Scientist: The target is a DUF6673 domain-containing protein from Oscillospiraceae: MRINGVELPLDLYDLETAGRVQKALCNLSQELGALERKDVDWCESLREQMGAICRFFDTAFGKGTARRLFGRRQNLRSGYDAVNEFFRAFYEIRSRPDML

The starting nanobody, numbered sequentially along its chain, is: EVQLVESGGGLVQAGGSLRLSCAASGFTISGGWMYWYRQAPGKEREWVAAILHFNFTDYADSVKGRFTISRDNSKNTVYLQMNSLKPEDTAVYYCNVFVVSSSNTLKYYWGQGTQVTVSS

In silico complex, binder last:
Amino acid sequence: MRINGVELPLDLYDLETAGRVQKALCNLSQELGALERKDVDWCESLREQMGAICRFFDTAFGKGTARRLFGRRQNLRSGYDAVNEFFRAFYEIRSRPDML
Amino acid sequence: EVQLVESGGGLVQAGGSLRLSCAASGFTISGGWMYWYRQAPGKEREWVAAILHFNFTDYADSVKGRFTISRDNSKNTVYLQMNSLKPEDTAVYYCNVFVVSSSNTLKYYWGQGTQVTVSS
């Protein structure tokens, strides 16, 4: 798949890749869900959300992926757009009849 | 029993509006990723809109500025407000939800769809 001009290979027939992706999705869900329930400073919340998104991409695609996607000036809208693009590609692969 | 049920479809004139609802039962949508898709006859299903954590939203280019996705956690329901409807918007509209259970199981839910028909 291609996100923010970066090519991110996603082969869910590869069991190691599938395992990393499932772990990354579970972590993202837990971290963002917990943040929605926290009573924290507004700016701290934005930073922690971006951190969770960066960890998601690094867990799913390898160390340094978030830096390639978002660069030095991280933008939370860009972060959520990338997550949405991932879910669209993930859905398309998971809808195929031959999926392991 | 777990269900997603779409409603609010129907026949409408071009330029009109409709509001689709997707009501969830048997699970809570507030921790999930929620989507609208549509499928016209003879075409592949296409993504329309997404709503993520903290109410971040995104839309397909073909519907930007005309459609709005939202949610009401107290009613366990996600919505699609469709304005300035065009005949090209004619399709069956599907709600889709991804959630992760407390046992780290990824769950996918699809509704049965609701028909939207836009006449010229």

Colleague: Every structure and binding outcome here is computed by a model rather than measured.

Scientist: The first mutant is F56Y/F98W. The binder's F56, in CDR2, rests on target L76, R77 and Y80, and its F98, in CDR3, on F87 and F90. What happens?

Colleague: It is predicted to bind more tightly and becomes the reference. Y56 keeps target Y80 and hydrogen-bonds to D81, while W98 covers F87 and F90. The added hydroxyl and the larger ring could each help.

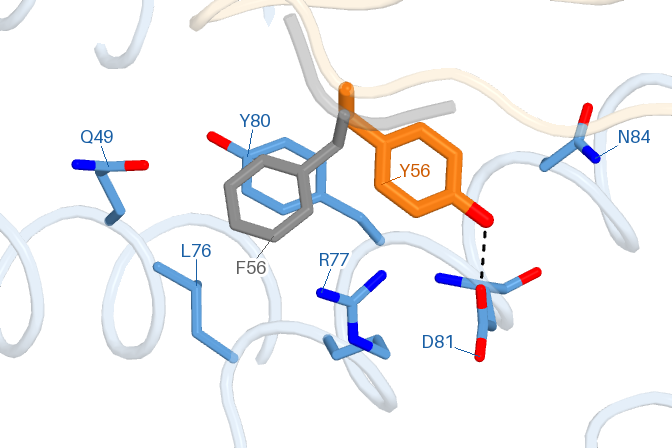
F56Y beside target R77, Y80 and D81, with the old side chain gray, the new one orange and target residues blue. The close-ups each come from a single predicted structure, whose polar contacts are dashed; the text goes by what most predictions agree on, which may be fewer bonds.

Scientist: What about L52M in CDR2? The leucine lies against target Y80, V83 and N84.

Colleague: The calculation favors it, so it carries forward. Methionine has the same partners, so contacts don't explain the gain, though its flexible chain may fit them better.

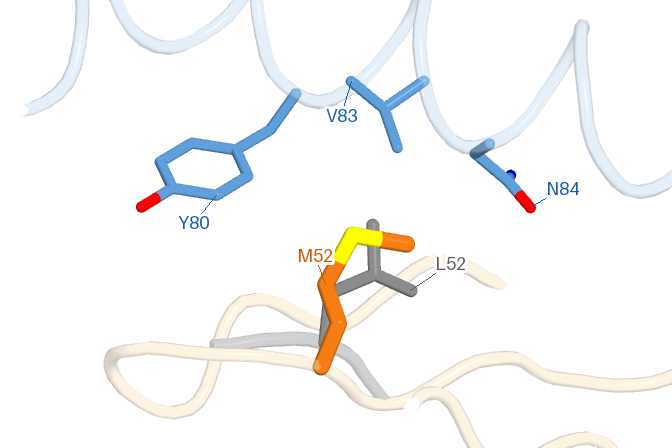
L52M with target Y80, V83 and N84.

Scientist: Next is N104Y/Y108W in CDR3, where N104 only grazes target C26 and Y108 only grazes R94.

Colleague: This better predicted binder becomes the reference. Y104 lies against target C26 and Q30, hydrogen-bonding to N27, Q30 and nearby backbone, while W108 meets F90 and S95. Binder T105 and L106 also engage target Q22. The loop probably sits more snugly, though neither swap can take sole credit.

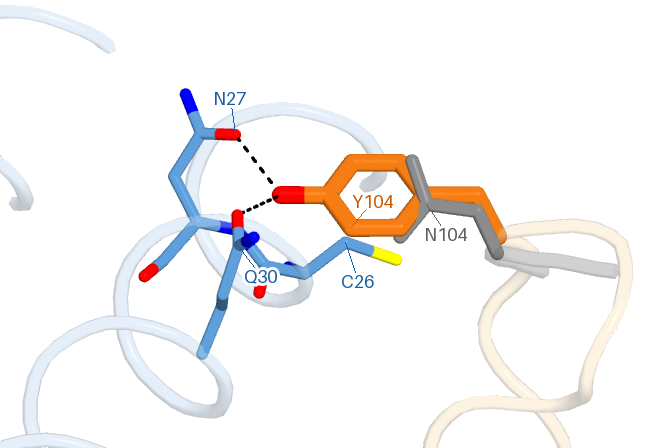
N104Y with target C26, N27 and Q30.

Scientist: And W33Y/H53F? W33, in CDR1, spans target L25, L28, S29 and F87, and H53, in CDR2, touches L32 and E36.

Colleague: The pair is predicted to diminish binding. Y33 hydrogen-bonds to target S29 but loses both leucines, and F53 trades E36 for S29 and G33. Reduced hydrophobic cover may be the cost, but either swap could contribute.

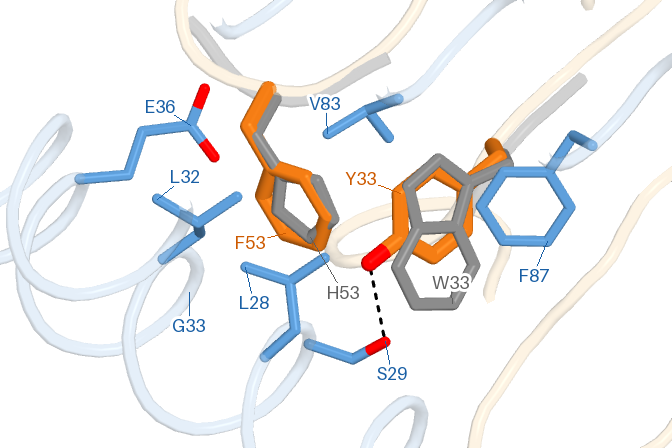
W33Y/H53F amid target L28, S29, L32, G33, E36 and F87.

Scientist: How does Y56R fare? The tyrosine contacts target Y80 and hydrogen-bonds to D81.

Colleague: It is a poorer predicted binder. Arginine keeps target Y80 but forms no salt bridge with D81. Opposite charge apparently can't replace a hydroxyl held in position by a ring.

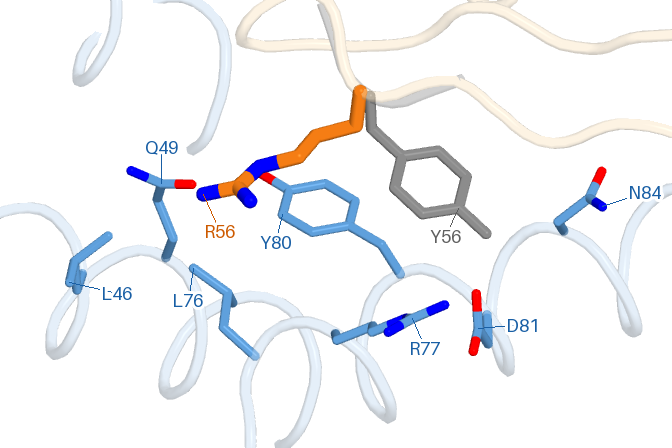
Y56R near target R77, Y80 and D81.

Scientist: Take Y35P in CDR1. Y35 hydrogen-bonds to target N84 and leans on F87.

Colleague: The calculation disfavors it. Proline makes no lasting target contact, and binder W33 slips off target L28 and S29. Besides removing the ring and hydroxyl, proline may distort the binder's strand.

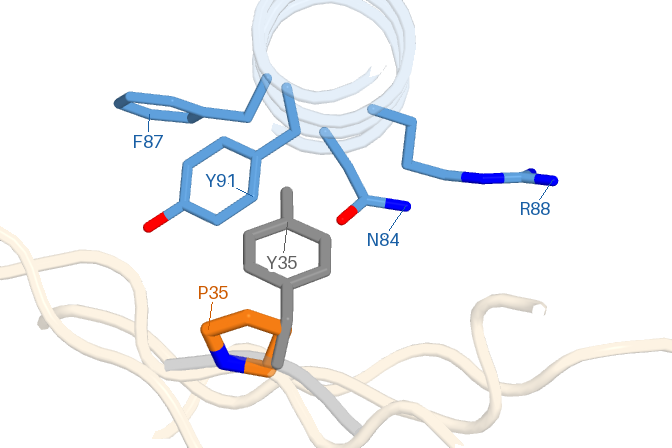
Y35P with target N84, F87, R88 and Y91.

Scientist: What of Y56I/L106F? Y56 holds target Y80 and D81, while L106, in CDR3, touches Q22 and L25 and hydrogen-bonds to Q22 through its backbone.

Colleague: This mutant is predicted to bind more weakly. I56 keeps only target Y80, and F106 leaves Q22 to sit on L25 and F87. Both positions give up a hydrogen bond, and either loss may matter.

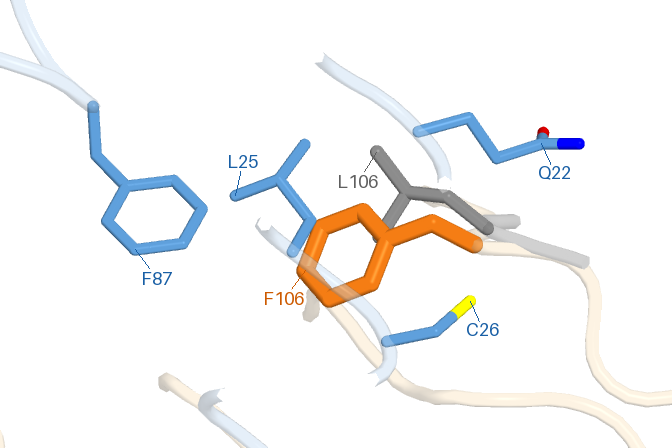
L106F with target Q22, L25, C26 and F87.

Scientist: Suppose we make Y104W. The tyrosine sits on target C26 and Q30, with hydrogen bonds to N27, Q30 and the backbone.

Colleague: Predicted binding is about the same, and the reference stays. Tryptophan covers target C26 and Q30 without those bonds, so they seem dispensable when a broad ring takes over.

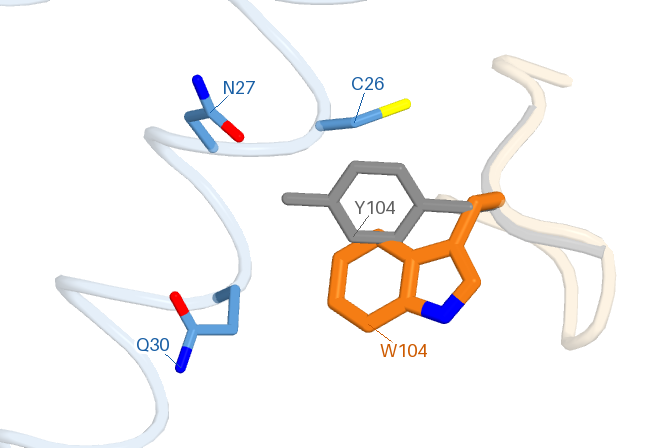
Y104W with target C26, N27 and Q30.

Scientist: Then Y56E/V100N? Y56 has target Y80 and D81 as partners, and V100, in CDR3, touches C26.

Colleague: That is a far poorer predicted binder, despite a salt bridge from E56 to target R77 and a hydrogen bond from N100 to S29. The D81 bond and the valine's C26 contact disappear. Placing an acid near target D81 may also hurt.

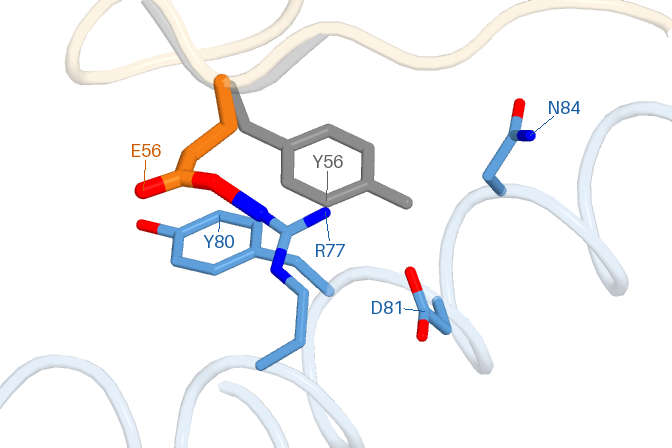
Y56E with target R77, Y80, D81 and N84.

Scientist: What does reverting with W98F do? The tryptophan now touches target F87, F90 and S95.

Colleague: It is predicted to diminish binding sharply. Phenylalanine keeps target F87 and picks up L25, but loses F90 and S95. This isolates W98 as important in the reference, probably because its larger ring spans the patch.

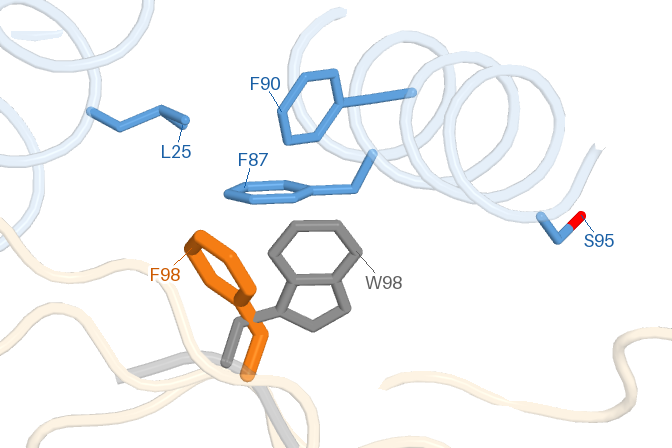
W98F with target L25, F87, F90 and S95.

Scientist: Consider Y104S/W108S. Y104 engages target C26, N27 and Q30, and W108 rests on F90 and S95.

Colleague: The pair is disfavored by the calculation. S104 just brushes target Q22 and C26, and S108 has no stable partner. Serine is probably too short at one or both sites.

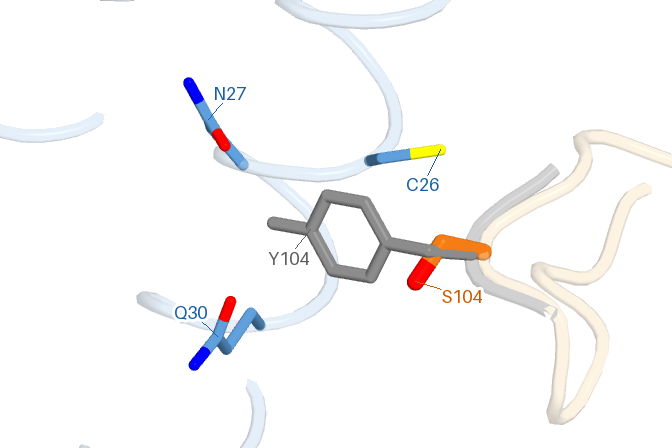
Y104S with target C26, N27 and Q30.

Scientist: And W98L, replacing the ring that lies on target F87, F90 and S95?

Colleague: It is predicted to bind much more weakly. Leucine reaches only target F87. Together with the phenylalanine result, this suggests that the position needs size as well as hydrophobicity.

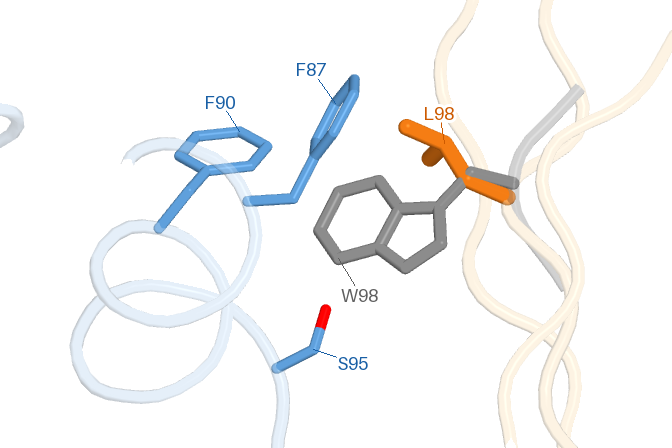
W98L with target F87, F90 and S95.

Scientist: How about Y35E/F54Y? Y35 contacts target N84 and F87. F54, in CDR2, nestles against L35, E36 and Q49, with a backbone hydrogen bond to E36.

Colleague: The calculation strongly disfavors it. E35 hardly reaches target N84 and F87, whereas Y54 keeps its partners and adds hydrogen bonds to the L35 and E36 backbone. Replacing a ring with a charge beside F87 is the likelier cause, although the swaps aren't separated.

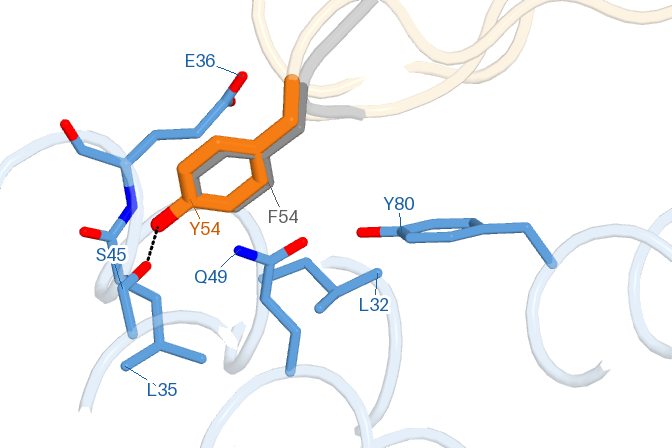
F54Y with target L32, L35, E36 and Q49.

Scientist: Next, Y104R/L106I. Y104 works along target C26, N27 and Q30, and L106 sits against Q22 and L25.

Colleague: Predicted binding is essentially unchanged, so we keep the reference. R104 hydrogen-bonds to target N27 and Q30, and I106 preserves the leucine's contacts. Position 104 seems to accept either a broad ring or a long hydrogen-bond donor.

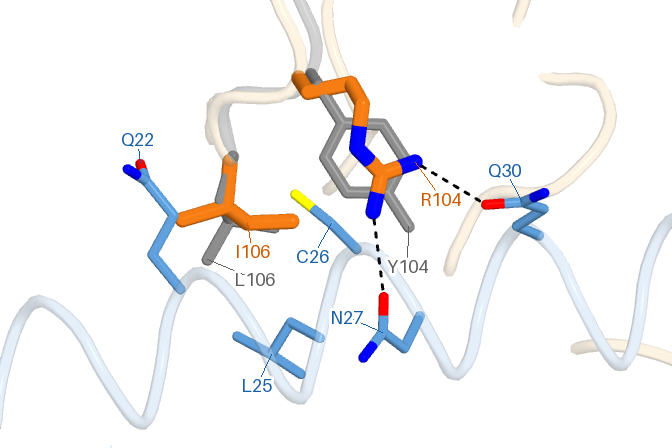
Y104R/L106I with target Q22, L25, C26, N27 and Q30.

Scientist: What happens with T105E/W108M? T105, in CDR3, touches target Q22, and W108 covers F90 and S95.

Colleague: We get a poorer predicted binder. E105 only skims target Q22 and C26, M108 only skims R94, and binder L106 loses its backbone bond to Q22. Either swap could be loosening the loop.

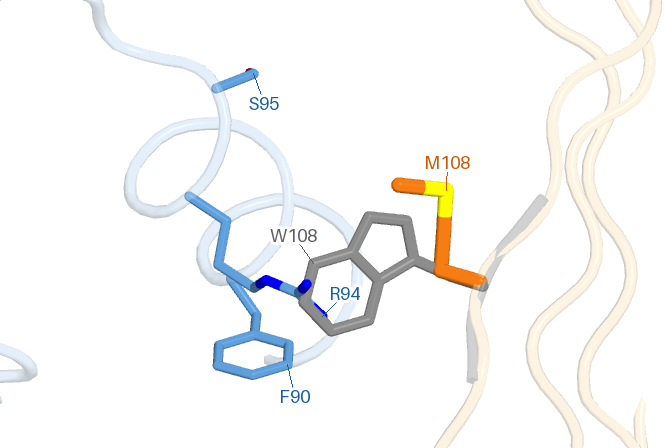
W108M with target F90, R94 and S95.

Scientist: And W33Y/L106H? W33 lies across target L25, L28, S29 and F87, and L106 meets Q22 and L25.

Colleague: This one is predicted to bind far more weakly. Y33 retains only target F87, and H106 hydrogen-bonds to Q22 but leaves L25. Both swaps uncover that leucine, which plausibly contributes to the drop.

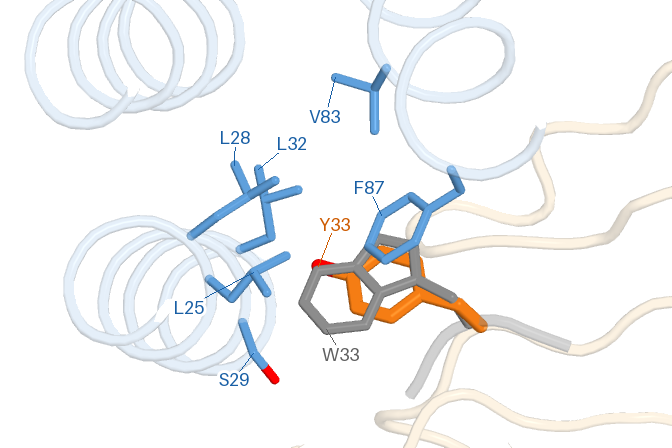
W33Y with target L25, L28, S29 and F87.

Scientist: What about M52I/Y104W? M52 touches target Y80, V83 and N84, and Y104 engages C26, N27 and Q30.

Colleague: It is disfavored by the calculation. I52 keeps only target Y80, while W104 again covers C26 and Q30. Since Y104W alone changes little, M52I is the likely cause, perhaps because a short, branched chain can't reach as far.

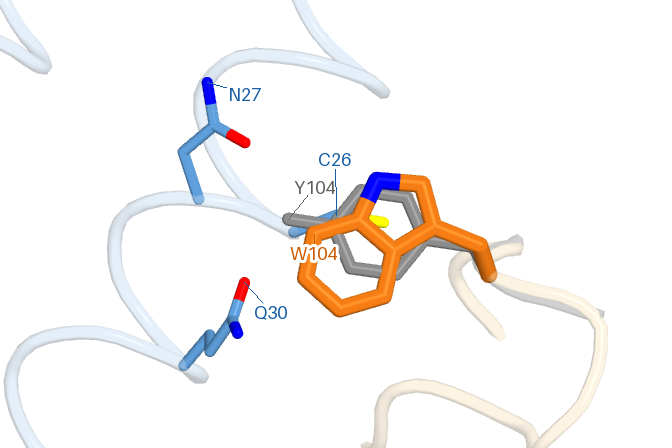
Y104W with target C26, N27 and Q30.

Scientist: Which design comes out best overall?

Colleague: The reference carrying L52M/F56Y/F98W/N104Y/Y108W. It is predicted to bind far more tightly than the start, with a confidently modelled interface. Its sequence is: EVQLVESGGGLVQAGGSLRLSCAASGFTISGGWMYWYRQAPGKEREWVAAIMHFNYTDYADSVKGRFTISRDNSKNTVYLQMNSLKPEDTAVYYCNVWVVSSSYTLKWYWGQGTQVTVSS

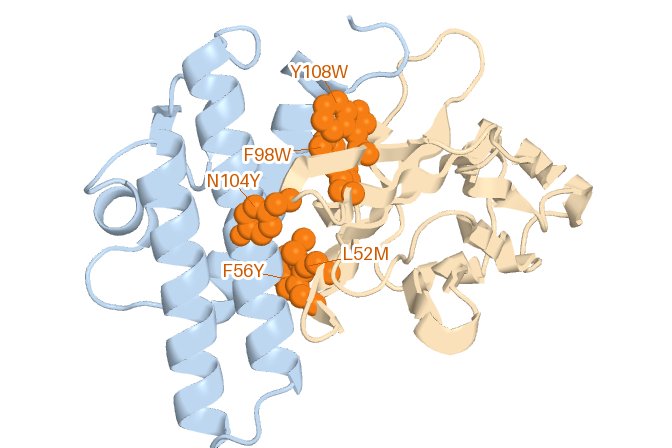
The final complex, with the target pale blue, the binder pale orange and side chains that differ from the start as orange spheres.

Scientist: So what does this target want from a binder?

Colleague: The predictions favor large aromatic side chains against its helices. The clearest case is tryptophan at binder position 98, over target F87 and F90. Tryptophans at 33, on target L25 and L28, and at 108, on F90 and S95, also look useful, though they change only in paired swaps. Tyrosines at 35 and 56 supply packing plus hydrogen bonds to target N84 and D81, and methionine suits 52, against Y80 and V83.

Binder position 104 is more forgiving, taking tyrosine, tryptophan or, alongside I106, arginine. At 106, an aliphatic side chain preserves contact with both target Q22 and L25. The predictions argue against shrinking the tryptophans, putting proline at 35, isoleucine at 52 or a charge at 35 or 56, and trading hydrophobic cover for an isolated polar contact.